Nanobody substitutions against ribosomal protein eL31

The binder covers a surface of strands, with neighbouring helical segments and loops, on large ribosomal subunit protein eL31 from Picrophilus torridus. Every structure here is predicted, and every statement about binding comes from a computed assessment of the modelled interface, not from measurement.

Target sequence: MADEENTTEILLSVSLRKARFSSKSRRADTSIKMLKDAVARYTKSDRDRIWVDNKVNELIWSRGRRKVPTRVNIKVIKLEDGTSEIILP

Starting nanobody: QVQLQESGGGLVQPGGSLRLSCAASGFTSRHYYMSWVRQAPGEGREWVSSIRSYDGSLYYADSVKGRFTIARDNVKNTLYLLMDSLKSDDTAVYYCARTKFHHGEPKSWGQGTQVTVSS

Predicted starting complex, target first:
Amino acid sequence: MADEENTTEILLSVSLRKARFSSKSRRADTSIKMLKDAVARYTKSDRDRIWVDNKVNELIWSRGRRKVPTRVNIKVIKLEDGTSEIILP
Amino acid sequence: QVQLQESGGGLVQPGGSLRLSCAASGFTSRHYYMSWVRQAPGEGREWVSSIRSYDGSLYYADSVKGRFTIARDNVKNTLYLLMDSLKSDDTAVYYCARTKFHHGEPKSWGQGTQVTVSS
Repeated sequence: MADEENTTEILLSVSLRKARFSSKSRRADTSIKMLKDAVARYTKSDRDRIWVDNKVNELIWSRGRRKVPTRVNIKVIKLEDGTSEIILP
Repeated sequence: QVQLQESGGGLVQPGGSLRLSCAASGFTSRHYYMSWVRQAPGEGREWVSSIRSYDGSLYYADSVKGRFTIARDNVKNTLYLLMDSLKSDDTAVYYCARTKFHHGEPKSWGQGTQVTVSS
């Protein structure tokens, strides 16, 4: 029975501190990549199967591309088809 | 199989209000978005608003923020769009759609309901 009741929720706190070492014009992009990489590692899934909800993007980009939070708390919803979505808790 | 049926469209004066409904059935997944998308004559489809099934998170296009309200009745599996302060620019066929992600390609469409705002 392909019932989606087995969807897995994971709460993570991810450090984005290392994004400060990339160029200022790319810090927000680097932060999104770091976030996806961390989630891919934790869920043992491909990065291209990870979707970042727009509200998470808005949080990371809230001060423009050059200022990003040093840490972000997220919830990961892992679906049975191997796709994951990163949302705010 | 997912089935979507829109209703509630009509003719209204500028500044008026309408409530659109979308009856939905056949969903087997708990994680999806229900969206309203509109298409004006001669234009492409424009995303209007979405609600995430999982936790009820709401999303609005800037063009409708503050004027439209999306809501869902989980008991009736009915999606609503409450439209206030309507303008002529809101004239379009409004479609209910189901997507996997907020901006994703629609998995399912309804037949649409016409909303016309004219003085």

Numbering is sequential along each chain, not by an antibody scheme. Each variant is made from the parent, the best design so far, and all substitutions are in the binder.

What does Tyr33Asn do in CDR1? The starting design has no reliable pose, so Tyr33 has no assignable contacts. The variant is expected to be a weaker binder and is dropped. It cannot be placed confidently either, leaving the result unexplained.

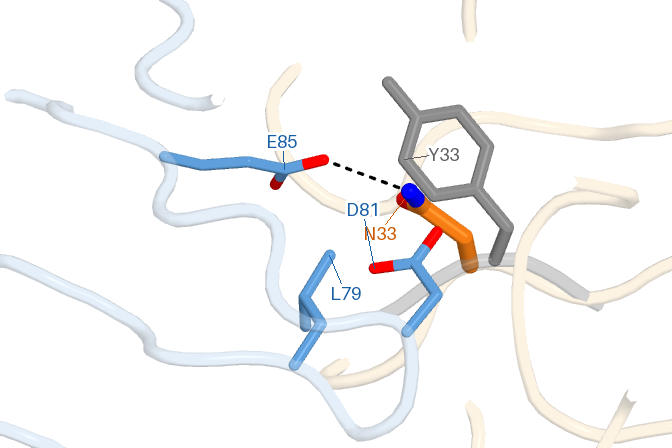
Tyr33Asn near target Leu79, Asp81 and Glu85, with the old binder overlaid on the new pose (old side chain gray, new orange, target blue). The close-ups each come from a single predicted structure, whose polar contacts are dashed; the description keeps to bonds found in a majority of the models.

How does His31Tyr, also in CDR1, fare? The histidine's partners are likewise unknown. Predicted affinity rises sharply, and this variant becomes the parent. Tyr31 lies against target Ile77 and Leu79 and hydrogen-bonds to Glu85. Its large ring and polar tip probably suit a hydrophobic patch bordered by an acid.

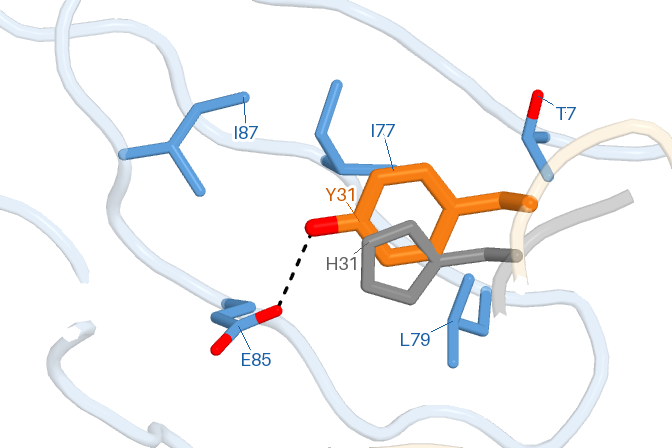
His31Tyr beside target Ile77, Leu79 and Glu85.

What follows from Arg30Tyr, given that this CDR1 arginine forms salt bridges with target Glu5 and Glu9? Predicted affinity hardly moves, and the parent stays. Tyr30 touches Glu5 and Thr7 and hydrogen-bonds to Glu9, perhaps offsetting the lost charge pairs.

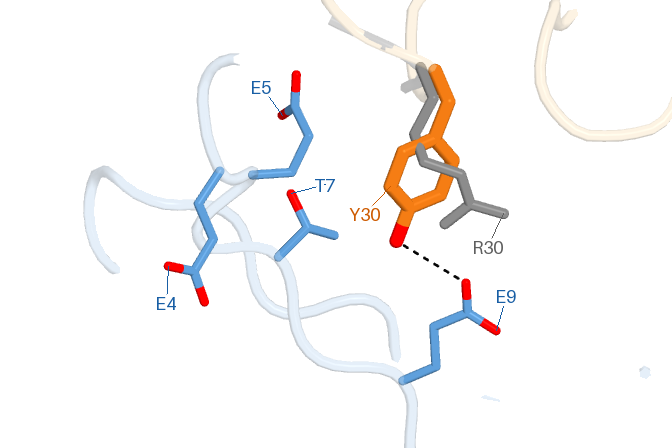
Arg30Tyr beside target Glu5, Thr7 and Glu9.

What if Arg30Lys comes with His102Ala and His103Asn in CDR3? Arg30 has its salt bridges, His102 hydrogen-bonds to target Asn54, and His103 grazes that same residue. The set is predicted to be harmless but no improvement, and is not kept. Lys30 and Ala102 make no lasting contact, while Asn103 brushes target Trp51. New salt bridges from binder Arg98 and Lys107 to target Glu5 may compensate.

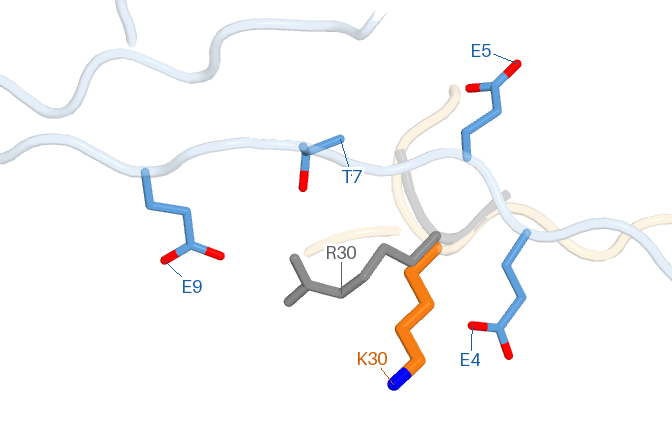
Arg30Lys near target Glu5 and Glu9.

How do Arg30Tyr, Lys100Tyr and Phe101Tyr act together? Arg30 pairs with target Glu5 and Glu9. In CDR3, Lys100 rests on target Leu79, pairs with Asp81 and hydrogen-bonds to Thr83, while Phe101 meets Trp51, Thr83 and Glu85. Binding is expected to be about the same, so the parent stands. Tyr30 and Tyr100 hydrogen-bond to target Glu9 and Glu80 respectively, Tyr100 still covers Leu79, and Tyr101 retains Trp51 and Thr83. The rings seem to replace roughly what is lost.

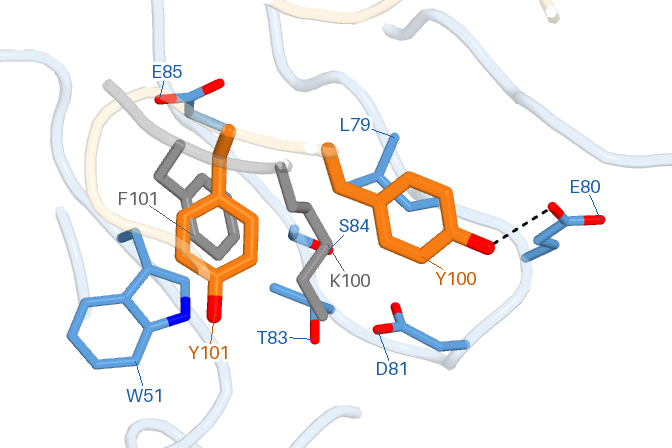
Lys100Tyr and Phe101Tyr among target Trp51, Leu79, Glu80, Asp81 and Thr83.

What is the effect of Tyr54Met in CDR2? The tyrosine hydrogen-bonds to target Glu9 and Lys75 and leans on Ile77 and Ile87. The substitution is predicted to be harmful and is discarded. Met54 keeps only Ile77, suggesting that a flexible nonpolar chain cannot stand in for the ring and its hydroxyl.

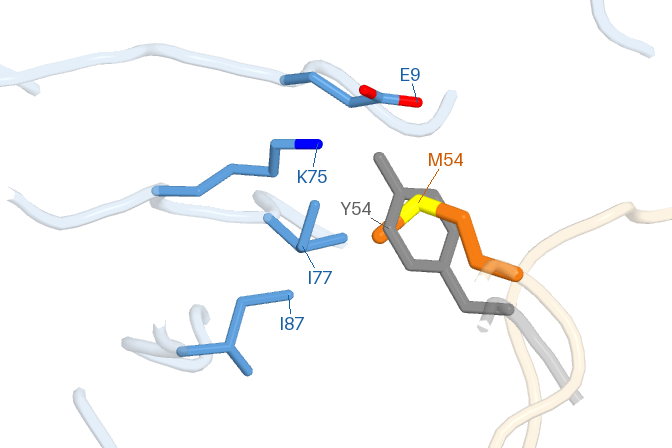
Tyr54Met beside target Glu9, Lys75, Ile77 and Ile87.

What comes of Thr28Tyr, at a CDR1 position that only skims target Glu4? Predicted affinity is essentially level, and Thr28 stays. Tyr28 meets Glu4 more fully and the backbone of binder Ser29 hydrogen-bonds to it, but contact with this end of the target apparently adds little.

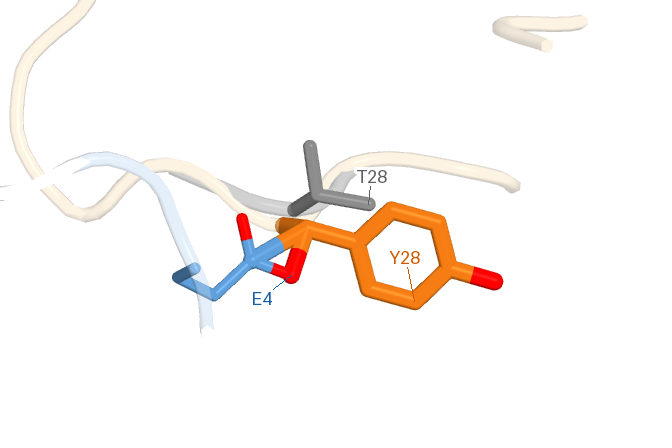
Thr28Tyr beside target Glu4.

What does Tyr33Ser do, now that Tyr33 sits against target Glu85 and hydrogen-bonds to it? Predicted affinity falls steeply, and the variant is dropped. No dependable pose remains. Serine keeps a hydroxyl but probably lacks the ring's reach and surface, a reading that also fits the earlier asparagine.

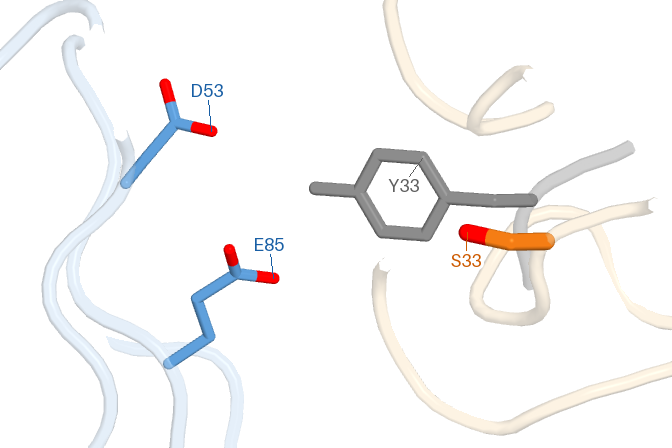
Tyr33Ser near target Asp53 and Glu85.

How does CDR3 respond to His103Asn, Gly104Ser and Glu105Pro? His103 grazes target Asn54, and the other two have no stable partners. This variant is expected to be a stronger binder and becomes the parent. Asn103 settles against target Trp51 and hydrogen-bonds to Asn54, Ser104 brushes Trp51, and Pro105 makes no persistent contact. The backbone of binder His102 gains a hydrogen bond to target Glu85, although binder Tyr54 loses some contacts. Proline may stiffen the loop, and shedding a negative charge may suit this acidic surface, but no single substitution can be credited.

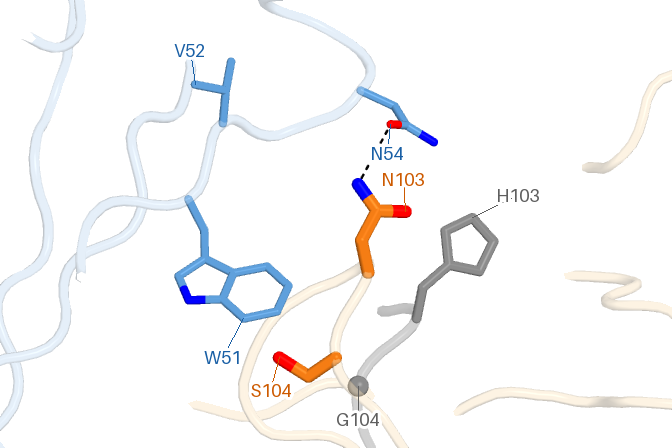
His103Asn and Gly104Ser beside target Trp51, Val52 and Asn54.

What happens with Lys100Arg, where the lysine engages target Leu79, Asp81 and Thr83? Predicted affinity falls, so lysine stays. Arg100 keeps Leu79 and Asp81 and adds a salt bridge to Glu5, but loses the Thr83 hydrogen bond. Bonds from binder His102 to target Glu85 and binder Asn103 to target Asn54 also disappear, so the bulkier group may unsettle the loop.

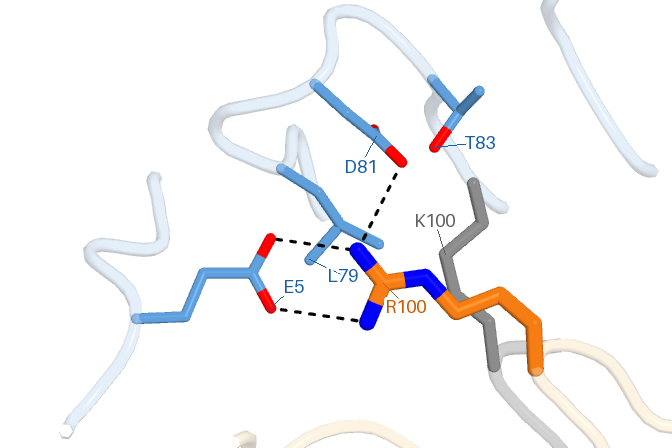
Lys100Arg among target Glu5, Leu79, Asp81 and Thr83.

What does the reversal Tyr31His do in this parent, where Tyr31 contacts target Ile77, Leu79 and Glu85? It is predicted to be very harmful and is rejected. His31 keeps the same partners, so these alone do not explain the result. The pose shifts, however, with binder Lys100 losing target Thr83 and binder Phe101 losing Leu79 and Thr83. The longer tyrosine may hold the nanobody where CDR3 fits best.

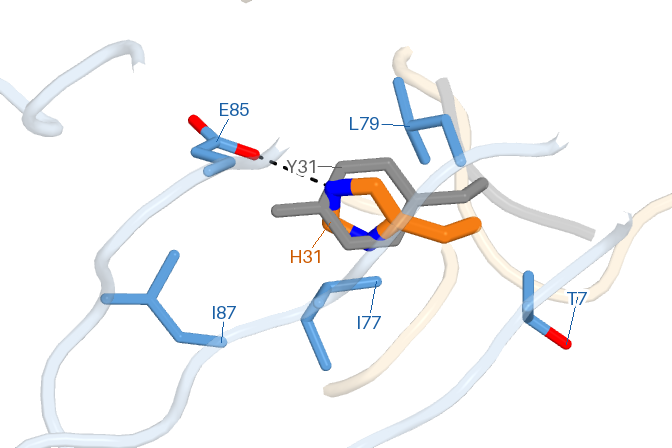
Tyr31His beside target Ile77, Leu79 and Glu85.

What results from combining Arg52Leu, Tyr54Phe and Phe101Asn? In CDR2, Arg52 forms a salt bridge with target Asp53 and touches Ile87, while Tyr54 bonds to Glu9 and touches Ile77. Phe101 spans target Trp51, Leu79 and Thr83 through Glu85. The variant is expected to be a much weaker binder and is set aside. It has no trustworthy pose. Removing a charge, a hydroxyl and a well-packed ring together probably costs too much, though their shares cannot be separated.

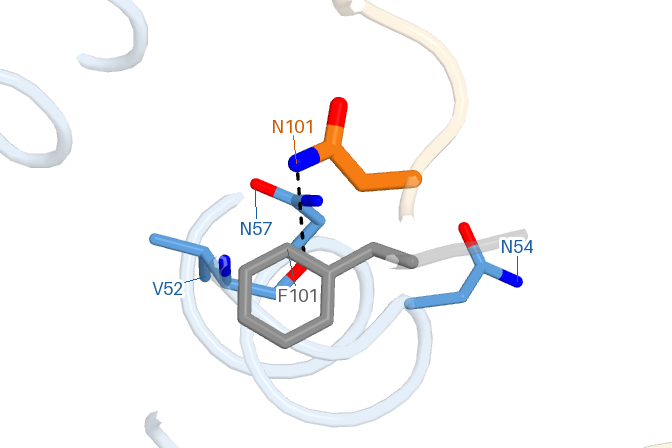
Phe101Asn near target Val52, Asn54 and Asn57, with the old binder overlaid on the new pose.

How does Ser104Met fare, where the CDR3 serine only just reaches target Trp51? It is predicted to be slightly helpful and is carried forward. Met104 lies against Trp51, and binder Tyr54 regains its packing with target Glu9. A longer nonpolar chain plausibly covers the indole ring better.

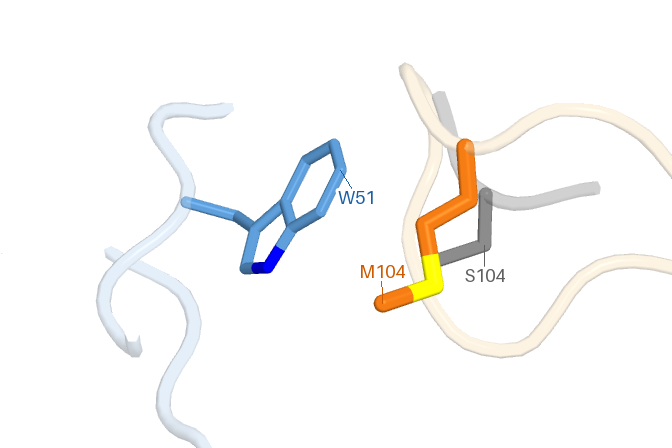
Ser104Met beside target Trp51.

What does Lys100Arg do with Met104 present? The lysine still contacts target Leu79, Asp81 and Thr83. A weaker binder is again expected, and the parent is retained. Arg100 once more gains Glu5 and gives up Thr83, while binder Thr28 picks up target Asp3 and Glu5. Since Tyr100 also lacks the Thr83 bond in a tolerated combination, that loss may be only part of the reason.

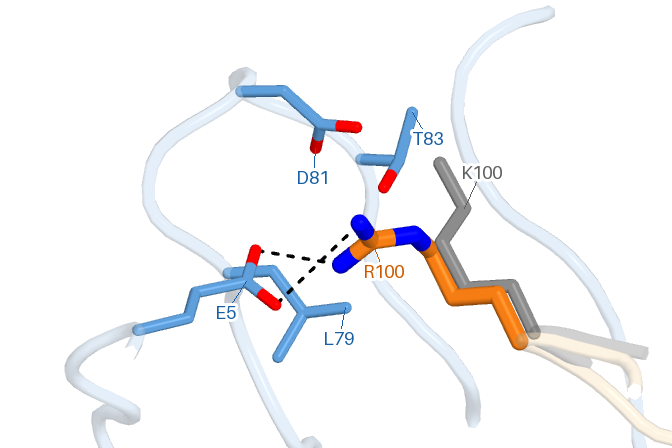
Lys100Arg with target Glu5, Leu79, Asp81 and Thr83.

The best design overall carries His31Tyr, His103Asn, Gly104Met and Glu105Pro. It is expected to be a far stronger binder than the start, and its modelled interface is moderately confident.

Final sequence: QVQLQESGGGLVQPGGSLRLSCAASGFTSRYYYMSWVRQAPGEGREWVSSIRSYDGSLYYADSVKGRFTIARDNVKNTLYLLMDSLKSDDTAVYYCARTKFHNMPPKSWGQGTQVTVSS

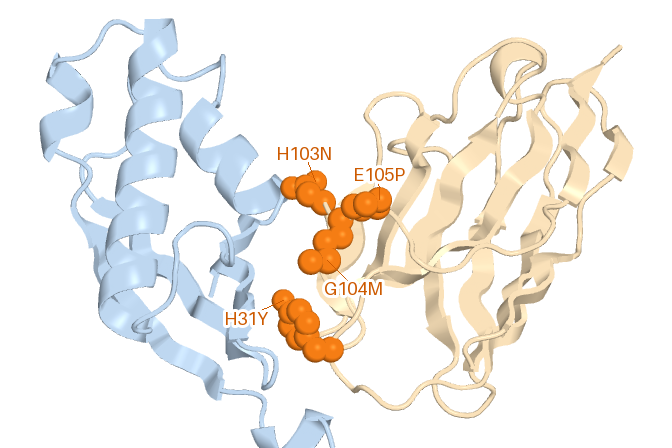
The final complex, with the target pale blue, the binder pale orange and side chains that differ from the start as orange spheres.

Against this target, the predictions favor aromatic rings on the strand surface and polar groups facing its acids. The clearest preferences are binder Tyr31, over target Ile77 and Leu79, and binder Tyr33, with both bonding to target Glu85. Binder position 54 prefers tyrosine to methionine beside target Glu9, and position 100 prefers lysine to arginine beside target Asp81 and Thr83.

Support for binder Arg52 opposite target Asp53, an aromatic ring at 101, and Asn103 with Pro105 comes only from combined substitutions. Methionine at 104 adds a little against target Trp51, while binder positions 28 and 30 tolerate the changes tried. The predictions discourage shrinking the interface tyrosines, or assuming that a similar side chain or an extra salt bridge will preserve the fit.